Interviewer: The target is a DUF3024 domain-containing protein from Paenibacillaceae.

Target sequence: MDTWTAKRLEALLRGYISEKIPPSMRTAVRIVYRLEADRVTLTEERPESPREGWTGKDLAQFRLERGAWSVYAKQGEGPEEWVAARSIEPRMDFEDQLEQFELDREGLFWK

Starting minibinder: QMRLIPHMVRRFGELLRRMGGLFSEEYKRKFREVLEAIASGDNAKIRKKLEEALKLQHKELEEIYREAERENQ

A model of the two together, with the target as the first chain:
Amino acid sequence: MDTWTAKRLEALLRGYISEKIPPSMRTAVRIVYRLEADRVTLTEERPESPREGWTGKDLAQFRLERGAWSVYAKQGEGPEEWVAARSIEPRMDFEDQLEQFELDREGLFWK
Amino acid sequence: QMRLIPHMVRRFGELLRRMGGLFSEEYKRKFREVLEAIASGDNAKIRKKLEEALKLQHKELEEIYREAERENQ
Repeated sequence: MDTWTAKRLEALLRGYISEKIPPSMRTAVRIVYRLEADRVTLTEERPESPREGWTGKDLAQFRLERGAWSVYAKQGEGPEEWVAARSIEPRMDFEDQLEQFELDREGLFWK
Repeated sequence: QMRLIPHMVRRFGELLRRMGGLFSEEYKRKFREVLEAIASGDNAKIRKKLEEALKLQHKELEEIYREAERENQ
């Protein structure tokens, strides 16, 4: 994606995460994002053990496909596979998809 | 933020199952108080108990990780 789009998406994501995880909770959970050319991945990080420290669990992936954002959820804890959230229609506006992730009507992301 | 609290409590339970022997009895009691507050349905009490539990969890996790680092040196 272009630099302006990436910069706008980062601002949206940082704002969302800042509202979602209040400062008092950031010692127990974090949400991080990774931007790639055609996708955004959201990962929850949490304390695991003294040996492993903090570990990550993928929550969602937004993929830019033919000019629209499709939303994918992680299925199971085995080999990492993404499954399209079929109840969420692809949309051009990333904010719409972030709202669907927050609503999580089918319980696909916040397990 | 309302949906975050049930999620956080689930993660606390998982952490206790993995590392419960390393946490103090005080922390285990604070976690039970969070569960009791949730059962009461009192949002102000839930928030207060959750903040207390998170503060203690942070302190104890730092100590646990610091001790693990010392043992590896």

Designer: All structures and binding outcomes here come from computation, not from experimental measurement.

Interviewer: What does the binder mutation R10Y do?

Designer: It is predicted to destabilize the complex. R10, in helix 1, hydrogen-bonds to the backbone of target W110. The tyrosine mutant cannot be placed reliably, so loss of that bond is only a possible cause. The starting design remains the incumbent.

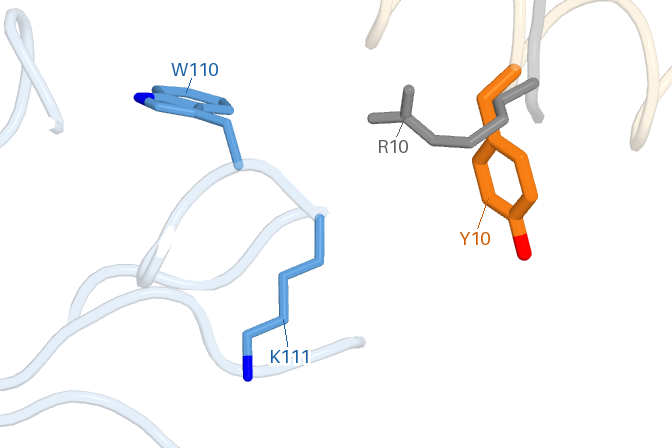
R10Y beside target W110 and K111, with the old side chain gray, the new one orange and target residues blue. Here and below, any dashes link polar atoms that lie close in one sampled model; the description keeps to bonds found in a majority of the models.

Interviewer: And H7Y, in the same helix?

Designer: This mutant is predicted to stabilize the complex and becomes the incumbent. Like histidine, tyrosine hydrogen-bonds to target E44 and touches W110, but it also reaches target K20 and I21. The larger ring probably buries more surface while preserving the polar link.

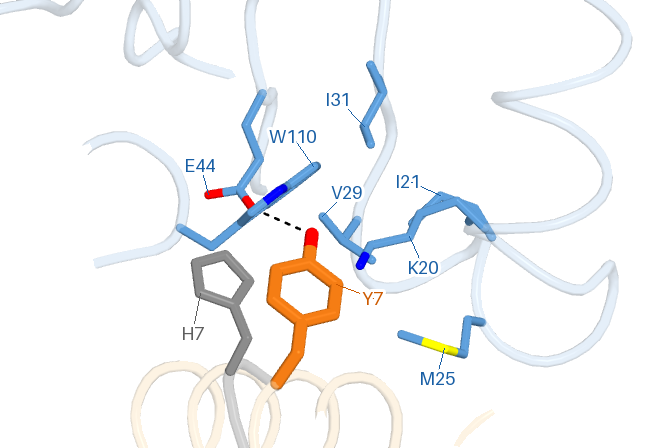
H7Y among target K20, I21, E44 and W110.

Interviewer: What about R18E, further along helix 1?

Designer: Strong destabilization is predicted, so the incumbent stays. R18 lies against target E48 and hydrogen-bonds to the backbone of P47. Glutamate might be repelled by E48, though there is no dependable model of the mutant to show it.

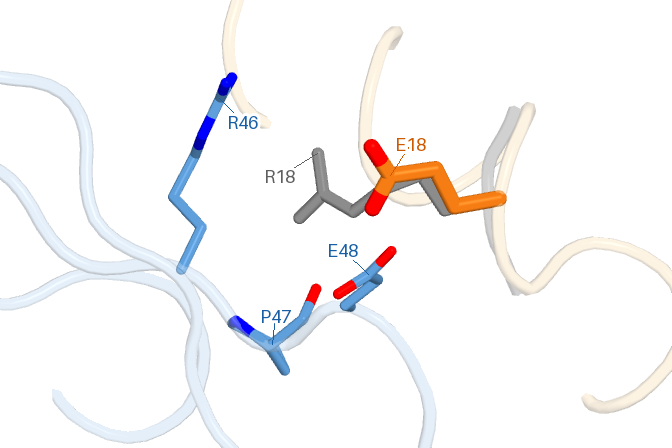
R18E near target R46, P47 and E48.

Interviewer: How does L54A fare, in helix 3?

Designer: Predicted stability is essentially unchanged, and leucine is retained. It rests against target S24, whereas alanine only grazes S24 and M25. Contacts gained elsewhere, from binder F12 and L15 to target A28, may offset the losses.

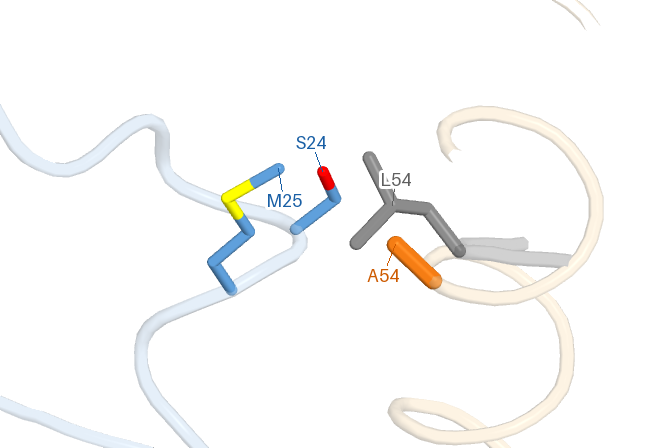
L54A beside target S24 and M25.

Interviewer: What happens with R18K?

Designer: It is predicted to stabilize the complex greatly and joins Y7 in the incumbent. Arginine touches target E48 but sits near the positive target R46. Lysine gives up the backbone bond to target P47, forms a salt bridge with E48 and avoids that close like charge, which plausibly explains the gain.

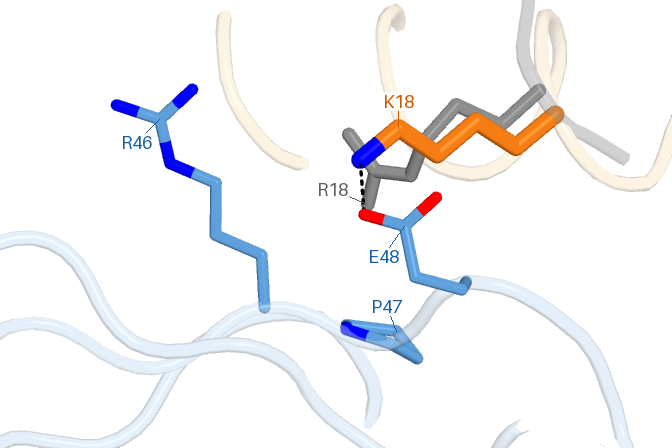
R18K with target R46, P47 and E48.

Interviewer: And L15N, in helix 1?

Designer: The prediction is a sharply destabilized complex, so leucine stays. It nestles against target A28 and P47, which asparagine hardly reaches. A polar amide seems a poor match for this nonpolar patch.

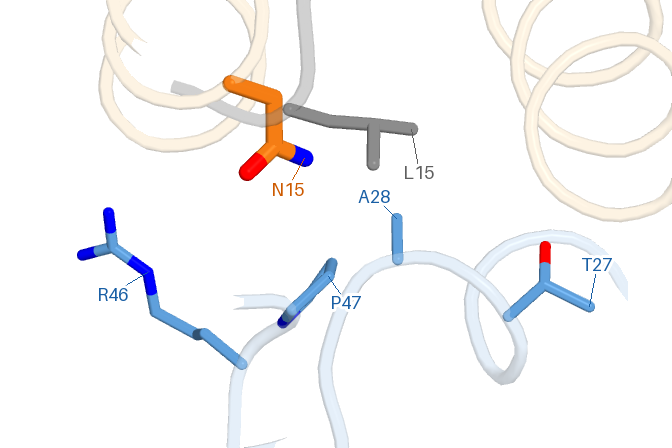
L15N facing target A28 and P47.

Interviewer: What does R11Q do, one turn away?

Designer: It is predicted to destabilize the complex severely and is dropped. Arginine forms a salt bridge with target E44 and a hydrogen bond to the backbone of K111. Glutamine instead bonds to target R46 and touches M25 and V29. Arginine's links apparently outweigh the cost of lying near R46.

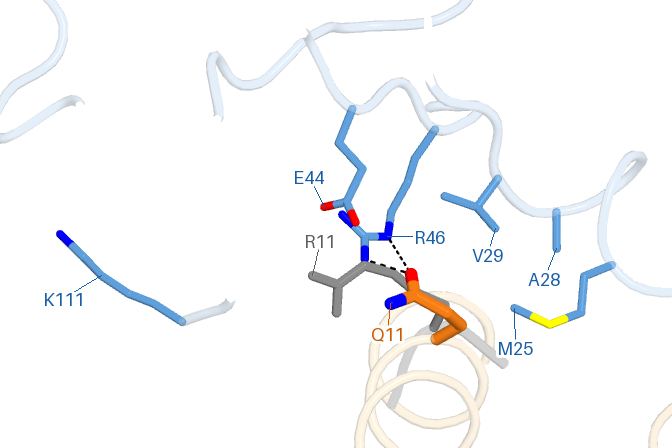
R11Q among target M25, V29, E44, R46 and K111.

Interviewer: How about E14F, also in helix 1?

Designer: A large destabilization is predicted, leaving the incumbent in place. Both side chains lie against target R46, but only glutamate makes a salt bridge with it. Ring contact seems unable to replace the charge pairing.

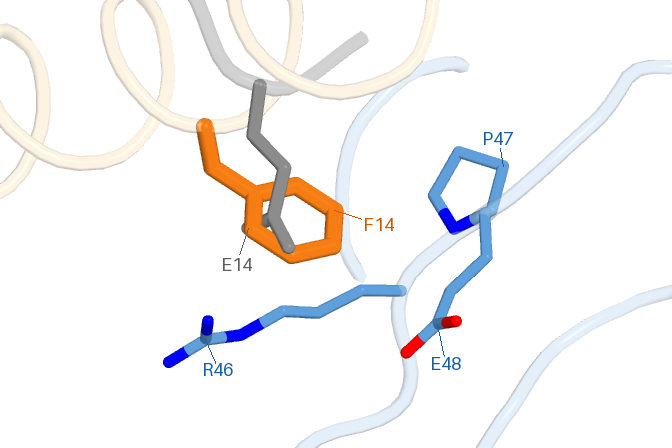
E14F near target R46, P47 and E48.

Interviewer: And L22W, further down that helix?

Designer: This mutation is predicted to destabilize the complex and is not kept. Leucine and tryptophan both meet target P50, so the bulk adds no new partner. Binder F12 and L15 lose touch with target A28, suggesting that the ring shifts the helix.

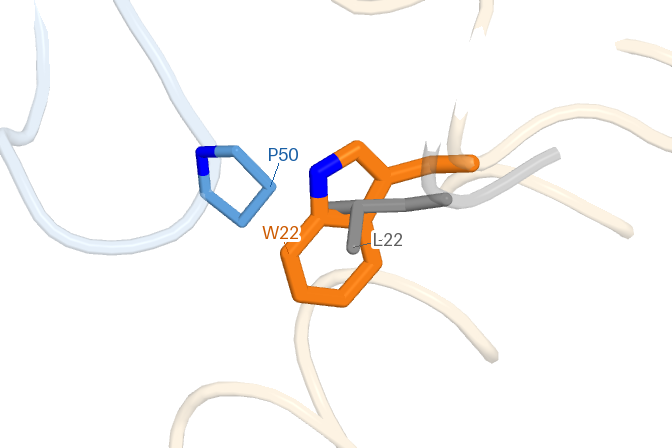
L22W beside target P50.

Interviewer: What comes of M8V, in helix 1?

Designer: The complex is predicted to be heavily destabilized, so methionine stays. Valine still touches target M25, but binder Y7 and F12 no longer do. A short, branched side chain may fill this space poorly, and valine is also less suited to helices.

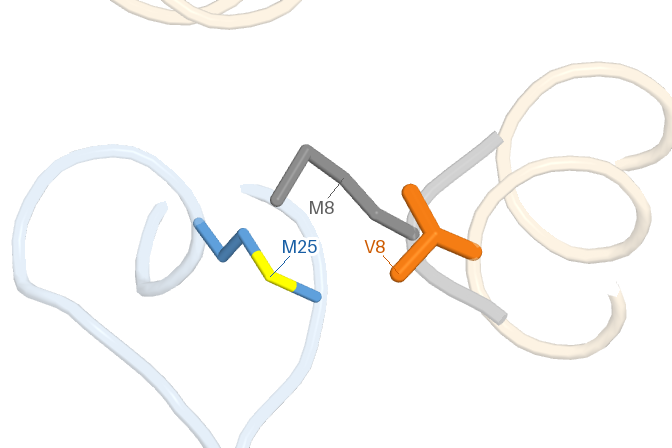
M8V beside target M25.

Interviewer: What about E14D?

Designer: It is predicted to destabilize the complex, and glutamate is retained. Aspartate keeps the salt bridge to target R46 but loses the snug contact with it. Taken with E14F, this suggests that charge matters most and reach also helps.

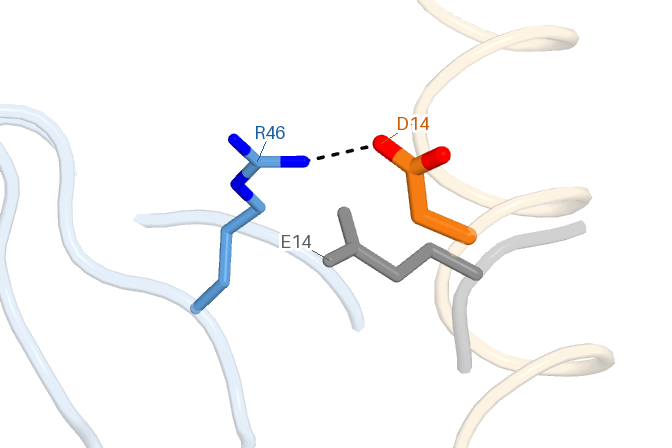
E14D with target R46.

Interviewer: And M8F?

Designer: Phenylalanine is predicted to stabilize the complex, and it enters the incumbent alongside Y7 and K18. Methionine meets only target M25, whereas the ring also reaches I21, P22 and V29. It probably fills this hydrophobic patch more completely, consistent with the smaller valine faring badly.

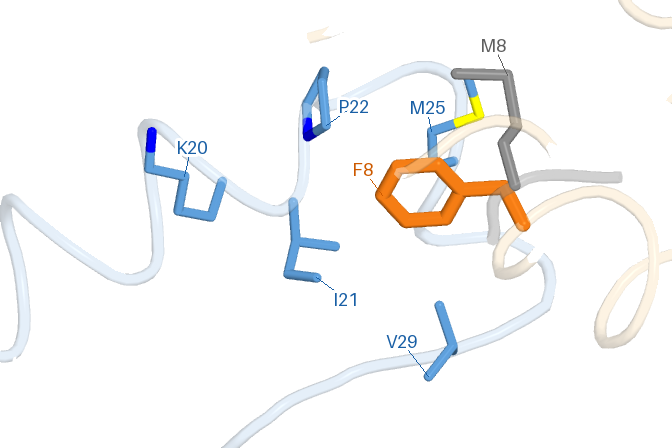
M8F among target I21, P22, M25 and V29.

Interviewer: How does L15N behave with F8 present?

Designer: Again it is predicted to destabilize the complex strongly and is rejected. Leucine's close fit with target A28 and P47 dwindles to a glancing touch, and binder F8 loses target V29. The preference for a nonpolar side chain appears to hold in both backgrounds.

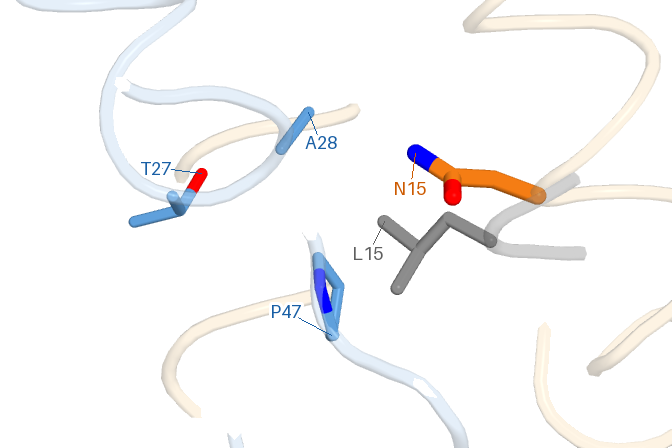
L15N near target T27, A28 and P47.

Interviewer: What does F12L do, in helix 1?

Designer: It leaves predicted stability about level, so the incumbent stands. Phenylalanine touches target M25 and A28, while leucine keeps only M25. A smaller hydrophobic side chain seems adequate here.

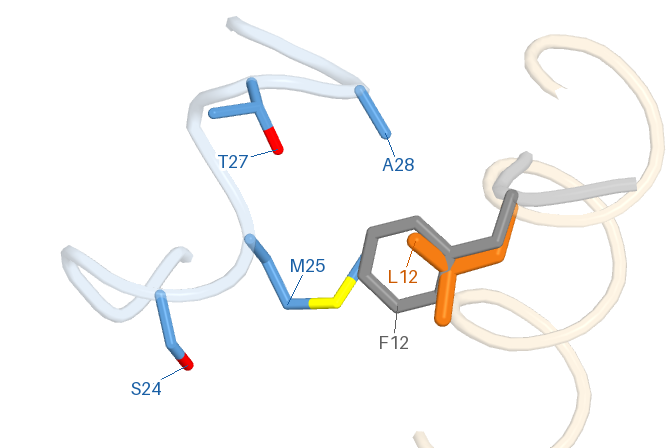
F12L beside target M25 and A28.

Interviewer: And L54A on this incumbent?

Designer: Here it is predicted to destabilize the complex greatly, so leucine remains. L54 now leans on target M25 rather than S24, and the mutant has no trustworthy bound arrangement. The same mutation is neutral before R18K and M8F, so leucine's value may depend on the surrounding interface.

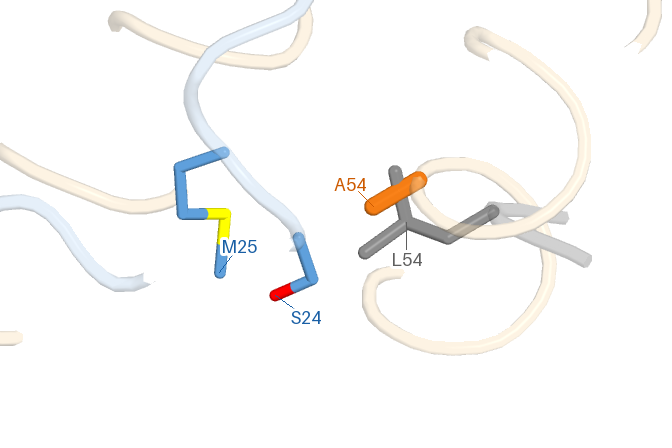
L54A, overlaid on the incumbent's pose, with target S24 and M25.

Interviewer: How about E62L, in helix 3?

Designer: Destabilization is predicted, and the mutant is set aside. Glutamate has no consistent target partner, while leucine reaches target T27. Other contacts shift, with binder L15 losing target P47, but these exchanges do not clearly explain the result.

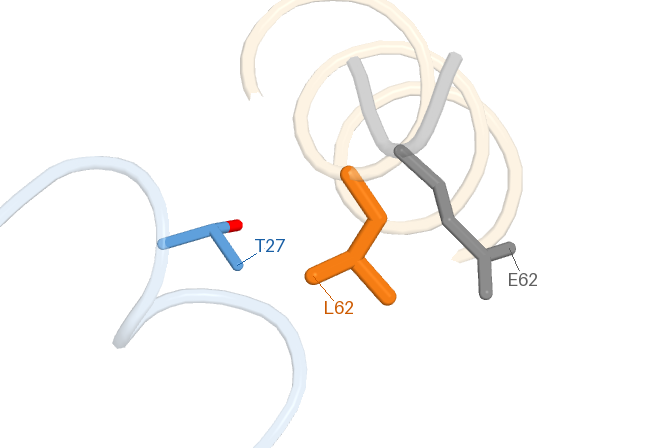
E62L beside target T27.

Interviewer: What happens with F12Y?

Designer: It is predicted to destabilize the complex, so phenylalanine stays. Tyrosine retains contact with target M25 and A28, adding hydrogen bonds to T27 and the backbones of S24 and M25. The contacts alone do not explain the loss; stripping water from the hydroxyl may cost more than those bonds return.

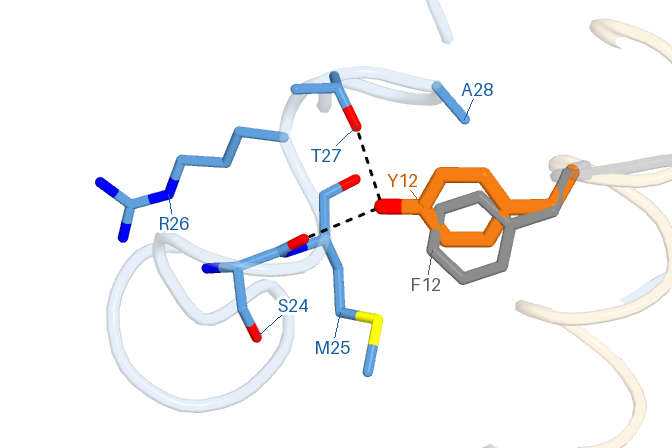
F12Y among target S24, M25, T27 and A28.

Interviewer: Which design ranks best overall?

Designer: The one carrying H7Y, M8F and R18K, whose complex is predicted to be far more stable than the starting one.

Its sequence: QMRLIPYFVRRFGELLRKMGGLFSEEYKRKFREVLEAIASGDNAKIRKKLEEALKLQHKELEEIYREAERENQ

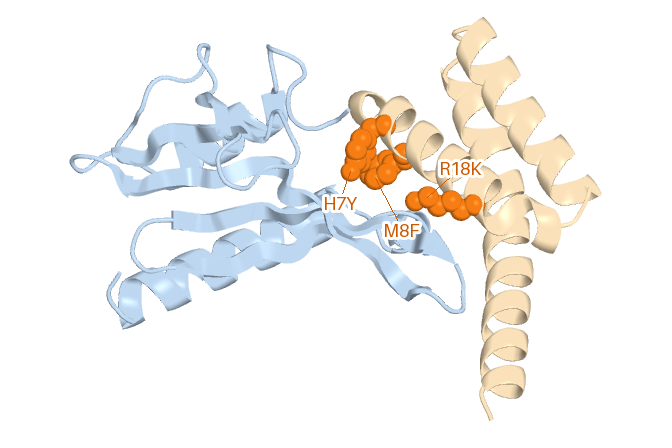
The whole final complex, with the target pale blue, the binder pale orange and side chains that differ from the start as orange spheres.

Interviewer: What does this target want from a binder?

Designer: The predictions favor an interface carried mainly by helix 1. Binder position 7 suits tyrosine, which bonds to target E44 beside W110, and position 8 suits phenylalanine against target I21, P22, M25 and V29. Binder position 12 accepts phenylalanine or leucine, while leucines at 15 and 22 cover target A28, P47 and P50. From helix 3, binder L54 adds support against target M25.

Around these nonpolar contacts, the favored charged residues are binder R10 at the backbone of target W110, R11 paired with target E44, E14 with target R46, and K18 with target E48.

The predictions argue against removing or reversing those charges, shortening binder positions 8 or 14, trimming 54 in the final interface, or putting polar groups at 12 or 15. They also disfavor tryptophan at 22 and leucine at 62, so extra bulk or an added contact is not enough by itself.